Edits to a nanobody modelled against ribonuclease P protein component 4

The starting design was a nanobody whose binding loops (CDRs) and adjoining framework lay across the strands and a neighbouring helix of ribonuclease P protein component 4 from Cuniculiplasma. All structures and binding outcomes here are computational estimates, and none has been measured. Numbering runs sequentially along each chain, without an antibody scheme.

Target sequence: MKPNKNETRNVALKRIDYLYNLMNSESVVPKSEIVKQIEKLSVRFDITLSKNIKRSYCKNCKYPYEHNYRLRIKKGKVLVTCLNCNNIRRFDISH

Starting nanobody: DVQLVESGGGLVQPGGSLRLSCAASESIAGIFLLAWYRQGPGEQRELVAVISTSGTANYADSVKGRFTISRDNAKNMVYLLMSNLRPEDTAVYYCNRIVDAPWGQGTQVTVSS

Here is the predicted structure of the unmutated complex.
């Protein structure tokens, strides 16, 4: 008996959820390594990451925001500055 | 998708206080940014306050010092404590994550003068 593609993809989805929860909790694993594993699973199994996951880390340096960012409201937009690499990400607010 | 239901609005006198609540249908522990918005009569919806997973918050200039956003991940709740309310705070208030989530019904806050 061999696992079908949907079964292995479902296992990958559960592992992504596990890793995401680990990223948001106390962990002995470096957080950047957790992000890299999430991205590898996403690519390997053709899984679109949720907006929650994609927005929890800096896309420039792949480091989780955690406490290492500055948060501002300017002209109705939320600006997040990554303090690890100084990249600024704007979150546009739809009307 | 997470659904967010606003409550706690009402009629209040100028200078009064209200606490708005936002109940989530799923865990909010992993939602990086949660926010309160408001829309006054004939106005566009505007961002009022934002809070991150770490509890870092920021506010629109019009409400700084009067409003406090908070989140309780254990209860899946977001709150907006509004103090020293003014007639211009009259609006329907909405809670949402920052991008592309469906809007709820909102909760009406009316500051009578």
């Amino acid at each position: 008996m061999k696992p079908n593609k949907n079964e292995t993809r479902n296992v990958a989805l559960k592992r992504i959820d596990y890793l995401y929860n680990l990223m948001n909790s106390e962990s002995v694993v470096p957080k950047s390594e957790i992000v890299k594993q999430i991205e590898k699973l996403s690519v390997r199994f053709d899984i679109t990451l949720s907006k929650n996951i994609k927005r929890s880390y800096c896309k420039n340096c792949k480091y989780p925001y955690e406490h290492n960012y500055r948060l501002r409201i300017k002209k109705g937009k939320v600006l997040v500055t990554c303090l690890n690499c100084n990249n600024i990400r704007r979150f546009d607010i739809s009307h | 998708d997470v659904q967010l239901v606003e409550s706690g609005g009402g009629l209040v006198q100028p200078g009064g206080s209200l606490r708005l609540s936002c109940a989530a249908s799923e865990s909010i522990a992993g939602i990086f940014l949660l926010a309160w918005y408001r829309q006054g009569p004939g106005e566009q919806r505007e961002l009022v306050a934002v809070i991150s997973t770490s509890g870092t918050a920021n506010y629109a200039d019009s409400v700084k010092g009067r409003f406090t956003i908070s989140r309780d991940n254990a209860k899946n709740m977001v709150y907006l404590l509004m103090s020293n309310l003014r007639p211009e705070d009259t609006a329907v208030y909405y809670c949402n994550r920052i991008v592309d989530a469906p809007w709820g019904q909102g909760t009406q806050v009316t500051v009578s003068s």

The binder's Phe32 and Leu33 (CDR1), Val50 (CDR2) and Ile98 (CDR3) covered a hydrophobic target surface including Tyr69, Leu71, Ile73, Val78, Val80 and Phe91. In CDR2, Ser52 and Ser54 hydrogen-bonded to target Tyr69, and Asn58 to the backbone of target Leu71. In CDR3, Arg97 hydrogen-bonded to target Asn52, and Asp100 formed a salt bridge with target Lys51. Each candidate was built on and compared with the template, the best design up to that point. Edited residues always belong to the binder.

Candidate 1 had tryptophan in place of Val50, isoleucine in place of Tyr59 and tyrosine in place of Asp100. It was far less likely to bind, by the model, and could not be placed reliably. Tryptophan may have crowded target Leu71, Ile73 and Val78, while tyrosine lacked the charge that had paired with Lys51.

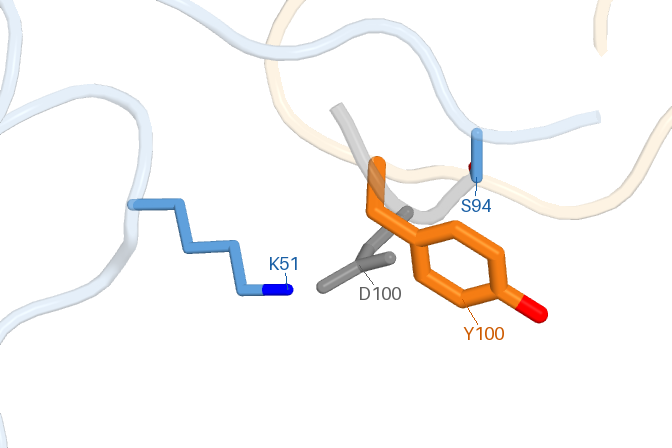
Tyrosine in place of Asp100, overlaid on the template pose near Lys51 and Ser94, with the old side chain gray, the new one orange and target residues blue. Each close-up shows one of several predicted models, with close polar atoms joined by dashes; the text follows the consensus of the predictions, so the two can differ.

Candidate 2 carried asparagine in place of Phe32, proline in place of Tyr59 and methionine in place of Val99. Predicted affinity was much lower, and the pose was uncertain. A small amide is a poor substitute for the ring that lay against target Tyr65, Tyr69 and Val80, although proline might also have distorted CDR2.

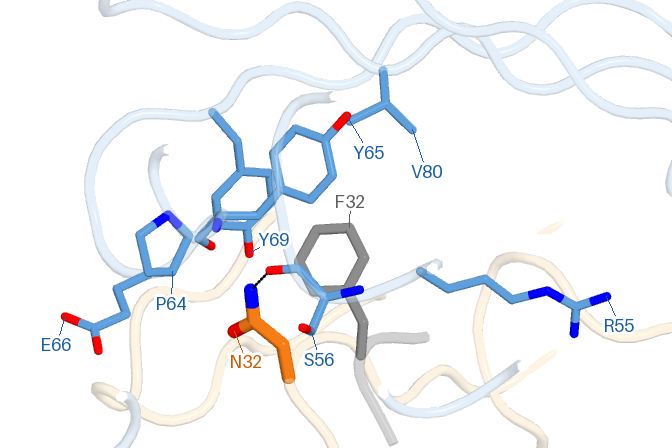
Asparagine in place of Phe32, near target Tyr65, Tyr69 and Val80.

Candidate 3 combined serine in place of Leu33, tyrosine in place of Val50 and isoleucine in place of Ser52. These edits were predicted to be severely damaging and left no dependable pose. Serine offered little to cover target Leu71 and Phe91, tyrosine added bulk nearby, and isoleucine could not hydrogen-bond to Tyr69. Any of these could have contributed.

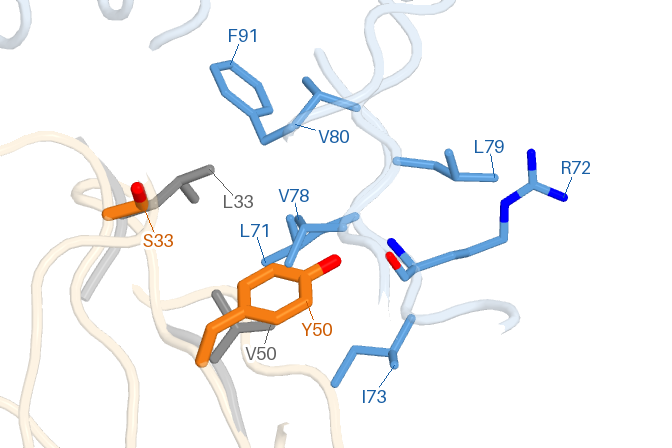
Tyrosine in place of Val50 and serine in place of Leu33, overlaid on the template pose near target Leu71, Val78 and Phe91.

In candidate 4, with alanine in place of Gly30, phenylalanine in place of Leu33 and threonine in place of Ile98, the modelled interface deteriorated. Phe33 additionally reached target Val78 and Val80, and Thr98 hydrogen-bonded to Arg55. However, the bonds from position 30 to target Tyr20 and from Arg97 to target Asn52 disappeared, and Phe32 left Val80, perhaps outweighing those gains.

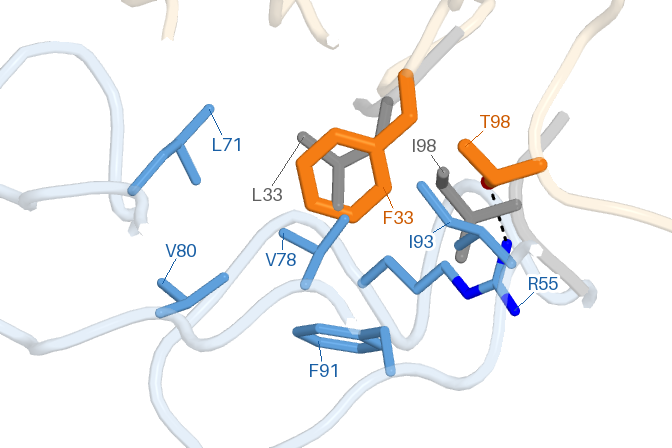
Phenylalanine in place of Leu33 and threonine in place of Ile98, near target Arg55, Val80 and Phe91.

Candidate 5 had glutamate in place of Gly30 and threonine in place of Asn58. The pair was predicted to be tolerated, without benefit, and the template stayed. Both positions traded hydrogen bonds for simple contact, Glu30 with target Tyr20 and Thr58 with Leu71, Arg72 and Ile73, an apparently even exchange.

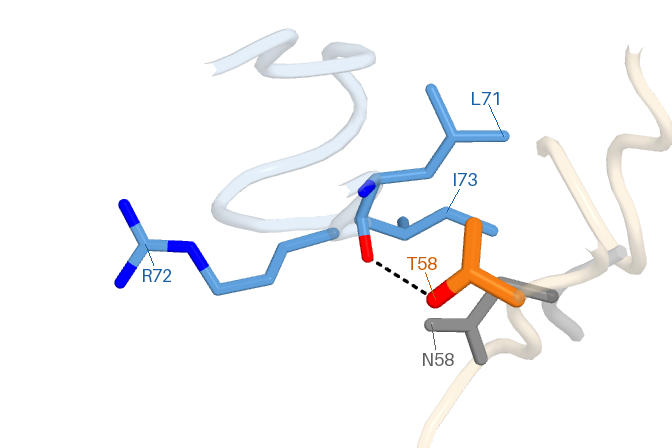
Threonine in place of Asn58, beside target Leu71, Arg72 and Ile73.

Leucine in place of Phe32 and asparagine in place of Ser52, in candidate 6, were predicted to weaken binding greatly. No pose could be trusted. Both original residues had met target Tyr69, so retaining hydrophobicity at one position and polarity at the other seemed insufficient without the original shapes.

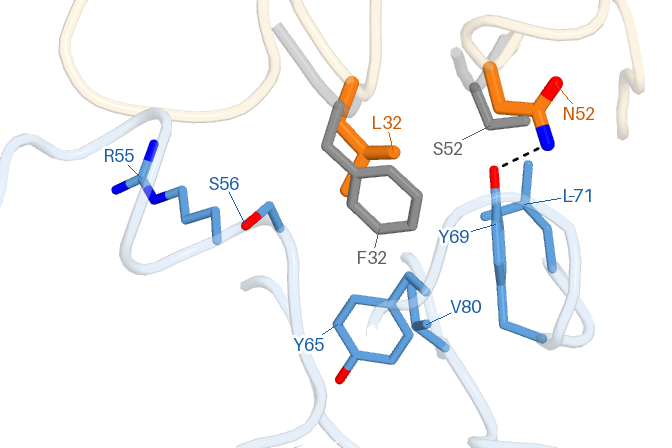
Leucine in place of Phe32 and asparagine in place of Ser52, near target Tyr65, Tyr69 and Val80.

Candidate 7 carried valine in place of Gly30, leucine in place of Ser52 and glutamate in place of Asp100. Predicted affinity was far lower, with the placement unresolved. Glutamate kept the charge suited to target Lys51, and position 30 had accepted a larger residue in candidate 5, making the lost hydroxyl beside target Tyr69 a plausible cause.

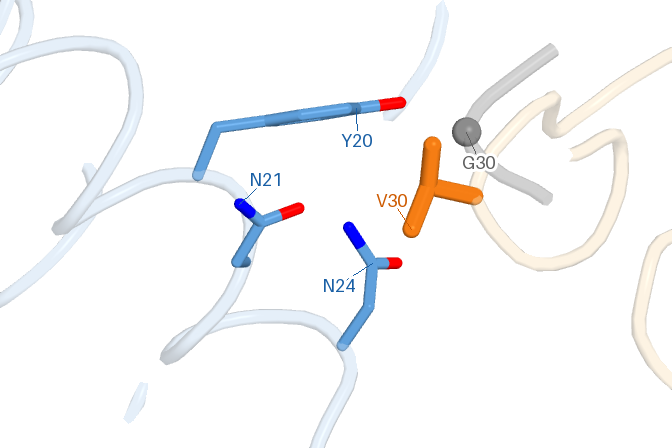
Valine in place of Gly30, near target Tyr20, Asn21 and Asn24.

Candidate 8, with isoleucine in place of Val99, was about as likely to bind as the template, by the model, and was not kept. Ile99 stayed against target Arg55 but left Phe91. The binder's hydrogen bonds to Tyr20 and Asn52 also lapsed, suggesting that they were dispensable here.

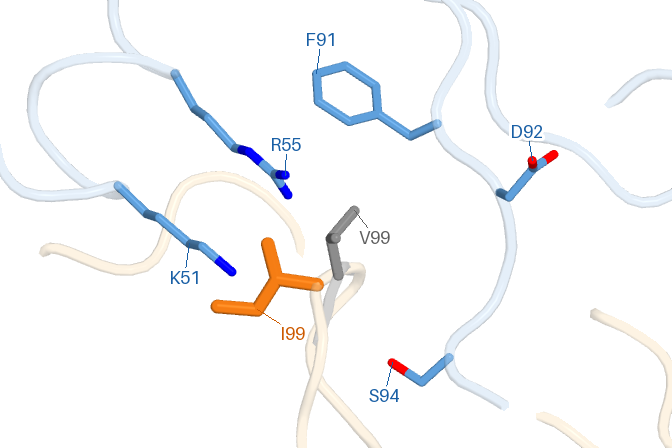
Isoleucine in place of Val99, near target Lys51, Arg55 and Phe91.

With tyrosine in place of Val50 and arginine in place of Ser54, candidate 9 was much less likely to bind, by the model. It had no credible pose. A ring may again have been too large against the target's strands, or arginine too long for the site beside His67 and Tyr69.

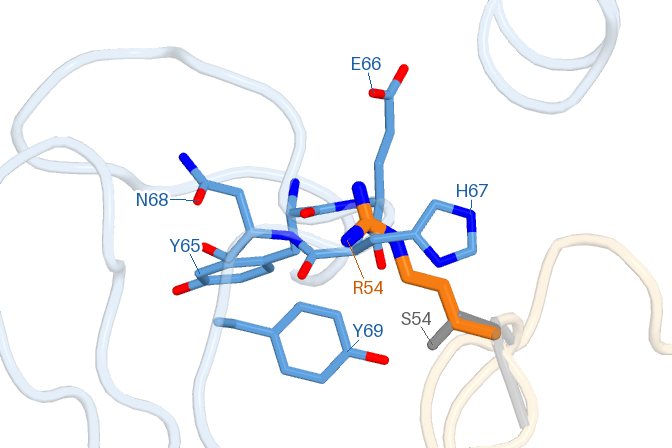
Arginine in place of Ser54, overlaid on the template pose near target His67 and Tyr69.

Candidate 10 had aspartate in place of Ile98. This edit was predicted to strengthen binding greatly and entered the template. Isoleucine had touched target Val78 and Phe91, whereas Asp98 lay against Arg55 and made a backbone hydrogen bond with it. Binder Phe32 now reached Phe91, and Gly30 lost its bond to Tyr20. A negative charge probably suited the nearby target Arg55 and Lys51, although Asp98 showed no salt bridge.

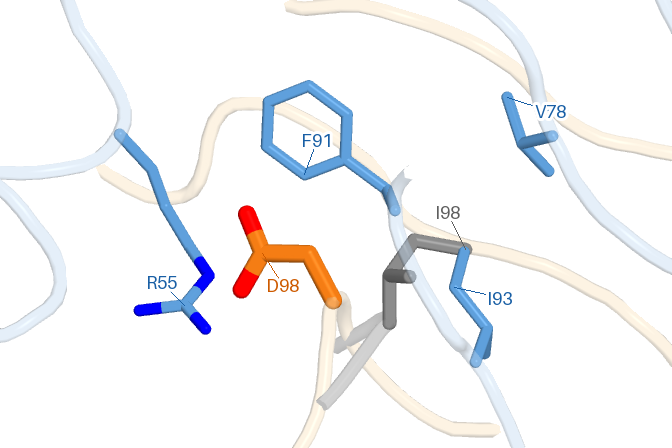
Aspartate in place of Ile98, near target Arg55, Val78 and Phe91.

Candidate 11 combined proline in place of Ala35, aspartate in place of Ser52 and serine in place of Thr56. The modelled interface deteriorated severely, leaving the pose in doubt. Proline may have disturbed the strand facing target Ile93, aspartate put a charge beside Tyr69, and serine offered less surface to Leu71.

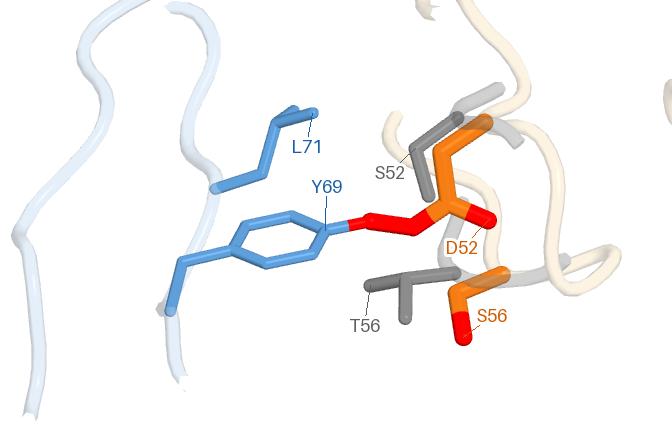
Aspartate in place of Ser52 and serine in place of Thr56, beside target Tyr69 and Leu71.

For candidate 12, with glycine in place of Ser54, isoleucine in place of Thr56 and asparagine in place of Asp98, predicted affinity was lower. Ile56 touched target Tyr69 as well as Leu71, but Gly54 could not bond to Tyr69, and Phe32 withdrew from Val80 and Phe91. Asn98 kept the backbone bond to Arg55, consistent with a role for aspartate's charge, though that was not isolated.

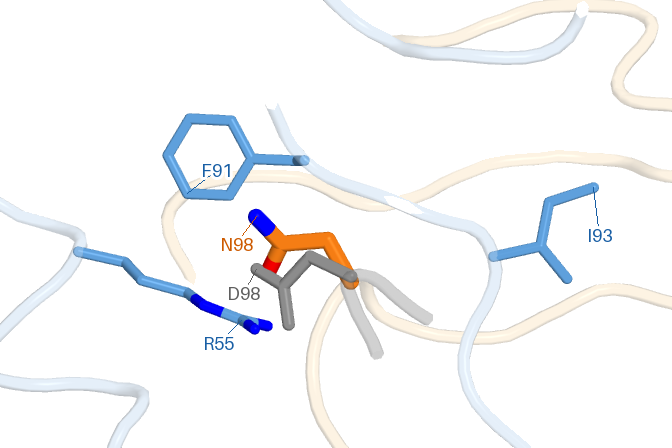
Asparagine in place of Asp98, near target Arg55, Phe91 and Ile93.

Tryptophan in place of Leu33, in candidate 13, was predicted to weaken binding. The larger ring extended beyond target Leu71 and Phe91 to Arg55, Val78 and Val80. Neighbouring Phe32 lost target Tyr69, Val80 and Phe91, while the backbone of Gly30 and Phe32 bonded to Asn52. Tryptophan apparently displaced its neighbour without fully compensating.

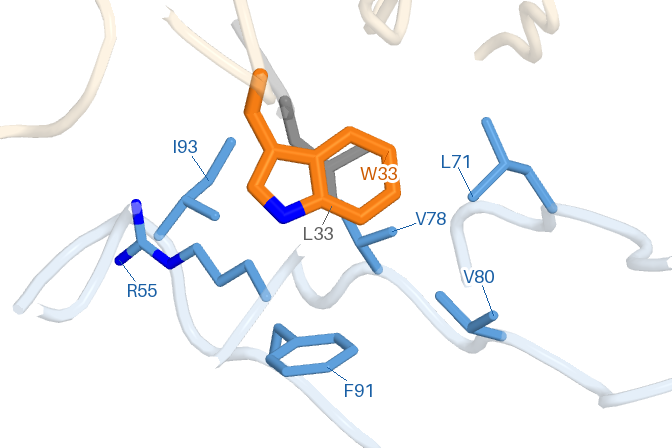
Tryptophan in place of Leu33, near target Arg55, Leu71, Val80 and Phe91.

Candidate 14 carried aspartate in place of Asn58 and serine in place of Val99. The pair was predicted to be advantageous, and both edits joined the template. The hydrogen bond from position 58 moved from the backbone of target Leu71 to that of Ile73, and Asp58 lay against Arg72, whose positive charge may have favored it. Position 99 shifted from target Arg55 to Lys51. The two contributions could not be separated.

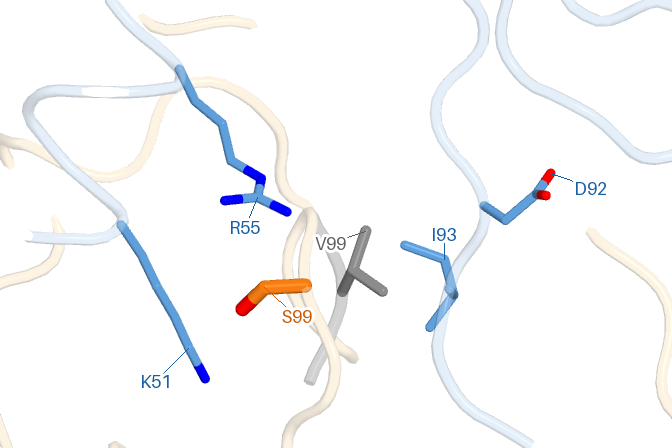
Serine in place of Val99, near target Lys51 and Arg55.

Candidate 15 had tryptophan in place of Leu33, glycine in place of Ser54 and arginine in place of Asn96. The modelled interface improved, and all three were carried forward. Trp33 touched target Leu71, Val80, Phe91 and Ile93 and, unlike in candidate 13, hydrogen-bonded to the backbone of Arg55. Phe32 again ceded its hydrophobic contacts with the strands as the CDR1 backbone bonded to target Asn52 and Tyr20. Gly54 lost contact with His67 and Tyr69, and Arg96 only grazed Ile93 and Ser94. Tryptophan's value thus seemed to depend on the surrounding edits, although the contacts did not reveal which.

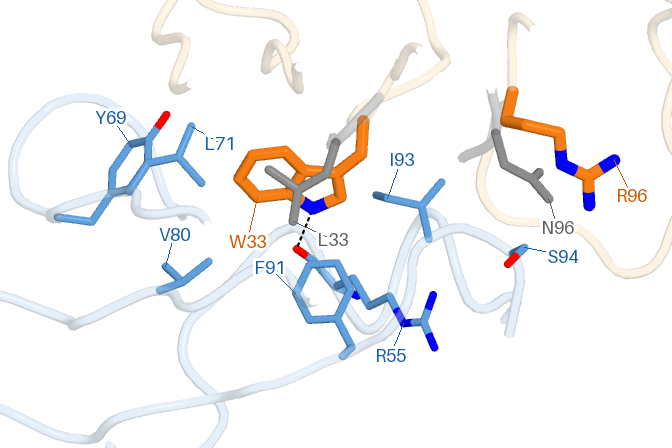
Tryptophan in place of Leu33 and arginine in place of Asn96, near target Arg55, Phe91, Ile93 and Ser94.

Candidate 16, with leucine in place of Trp33, serine in place of Asp58 and asparagine in place of Arg96, was less likely to bind, by the model. Ser58 preserved aspartate's contacts, though not its charge. Leucine touched only target Leu71 and Phe91, and Phe32 returned to the strands as CDR1 lost its bonds to Tyr20, Asn52 and Arg55, a possible source of the decline.

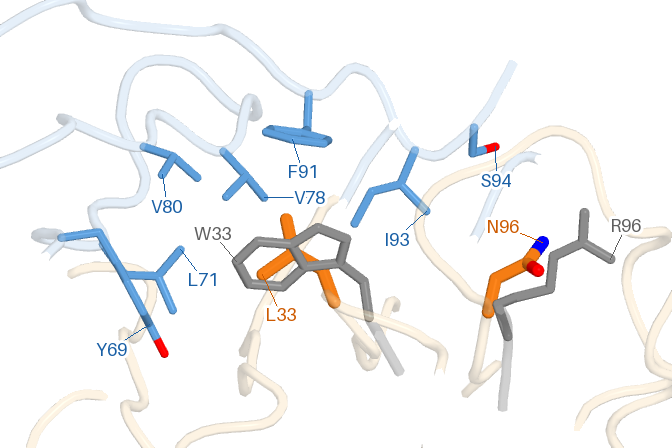
Leucine in place of Trp33 and asparagine in place of Arg96, near target Leu71, Phe91 and Ile93.

Candidate 17 combined isoleucine in place of Val50, glutamate in place of Asp58 and serine in place of Asp100. Predicted affinity was much lower. Ile50 lost target Leu71, Glu58 lost the bond to the Ile73 backbone, and Ser100 gave up both the Lys51 salt bridge and a hydrogen bond to His95. Trp33 also lost its bond to Arg55. The cost may have been spread across the interface.

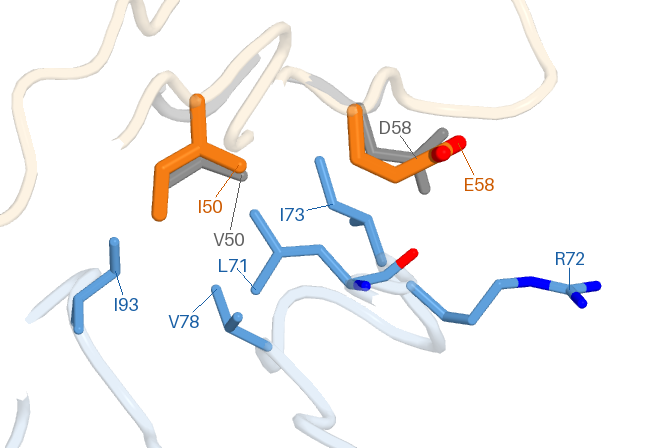
Isoleucine in place of Val50 and glutamate in place of Asp58, near target Leu71, Arg72 and Ile73.

In candidate 18, leucine in place of Trp33, isoleucine in place of Thr56 and threonine in place of Asp98 were predicted to be damaging. Ile56 could not keep threonine's hydrogen bond to target Tyr69, and uncharged Thr98 exchanged contact with Lys51 for a backbone bond with Arg55. As in candidate 16, CDR1 lost its hydrogen bonds, suggesting that tryptophan supported them.

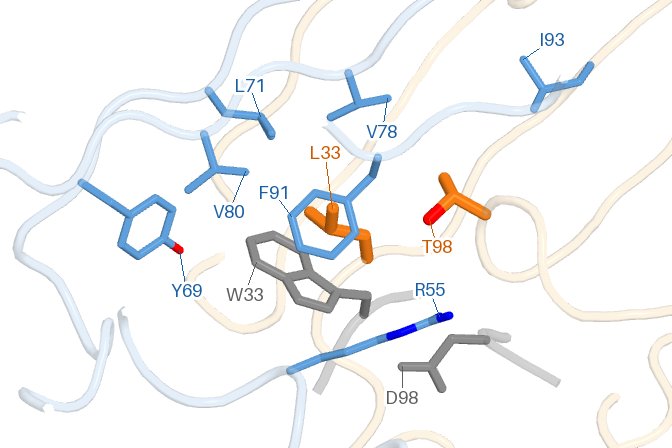
Leucine in place of Trp33 and threonine in place of Asp98, near target Arg55, Leu71 and Phe91.

Candidate 19 had lysine in place of Trp33, and the modelled interface deteriorated sharply. Lysine touched only target Val78 and Phe91, and the CDR1 bonds to Tyr20, Asn52 and Arg55 were lost. A flexible, positive side chain probably suited neither the hydrophobic surface nor the nearby Arg55.

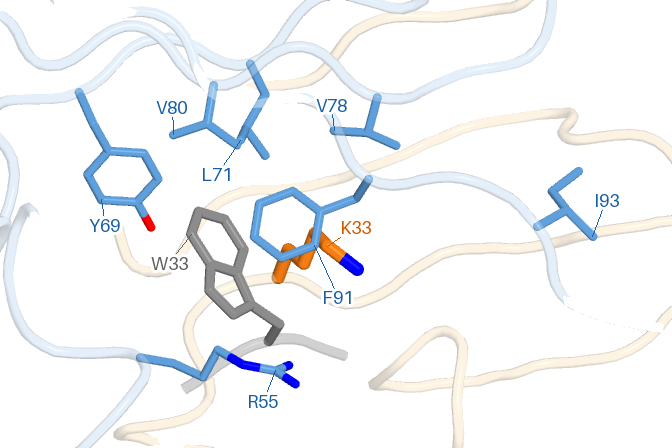
Lysine in place of Trp33, near target Arg55, Val78 and Phe91.

The best design overall was candidate 15, which carried Trp33, Gly54, Asp58, Arg96, Asp98 and Ser99. Its interface was confidently modelled, and its predicted affinity was far higher than that of the starting design.

Final nanobody: DVQLVESGGGLVQPGGSLRLSCAASESIAGIFWLAWYRQGPGEQRELVAVISTGGTADYADSVKGRFTISRDNAKNMVYLLMSNLRPEDTAVYYCRRDSDAPWGQGTQVTVSS

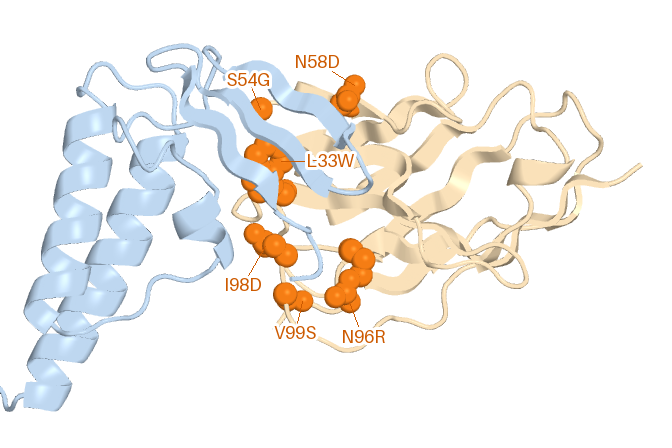
The final complex, with the target pale blue, the binder pale orange and side chains that differ from the start shown as orange spheres.

The predictions favored a hydrophobic centre with acidic residues at its edges. Binder Trp33 covered target Leu71, Val80, Phe91 and Ile93, with Phe32 alongside against Tyr65 and compact Val50 against Leu71, Ile73 and Val78. Tryptophan was favored only in the later setting, where it also bonded to the Arg55 backbone. The small hydroxyl side chains of Ser52 and Thr56 suited target Tyr69. Aspartate was favored at position 98, near target Lys51 and Arg55, which was the only gain traced to a single edit. It also fitted position 58, beside Arg72, and position 100, paired with Lys51.

The predictions argued most directly against lysine at position 33. They also discouraged enlarging Val50, replacing Phe32, Ser52 or Asp100, and neutralizing Asp98, although those changes were tried only alongside other edits.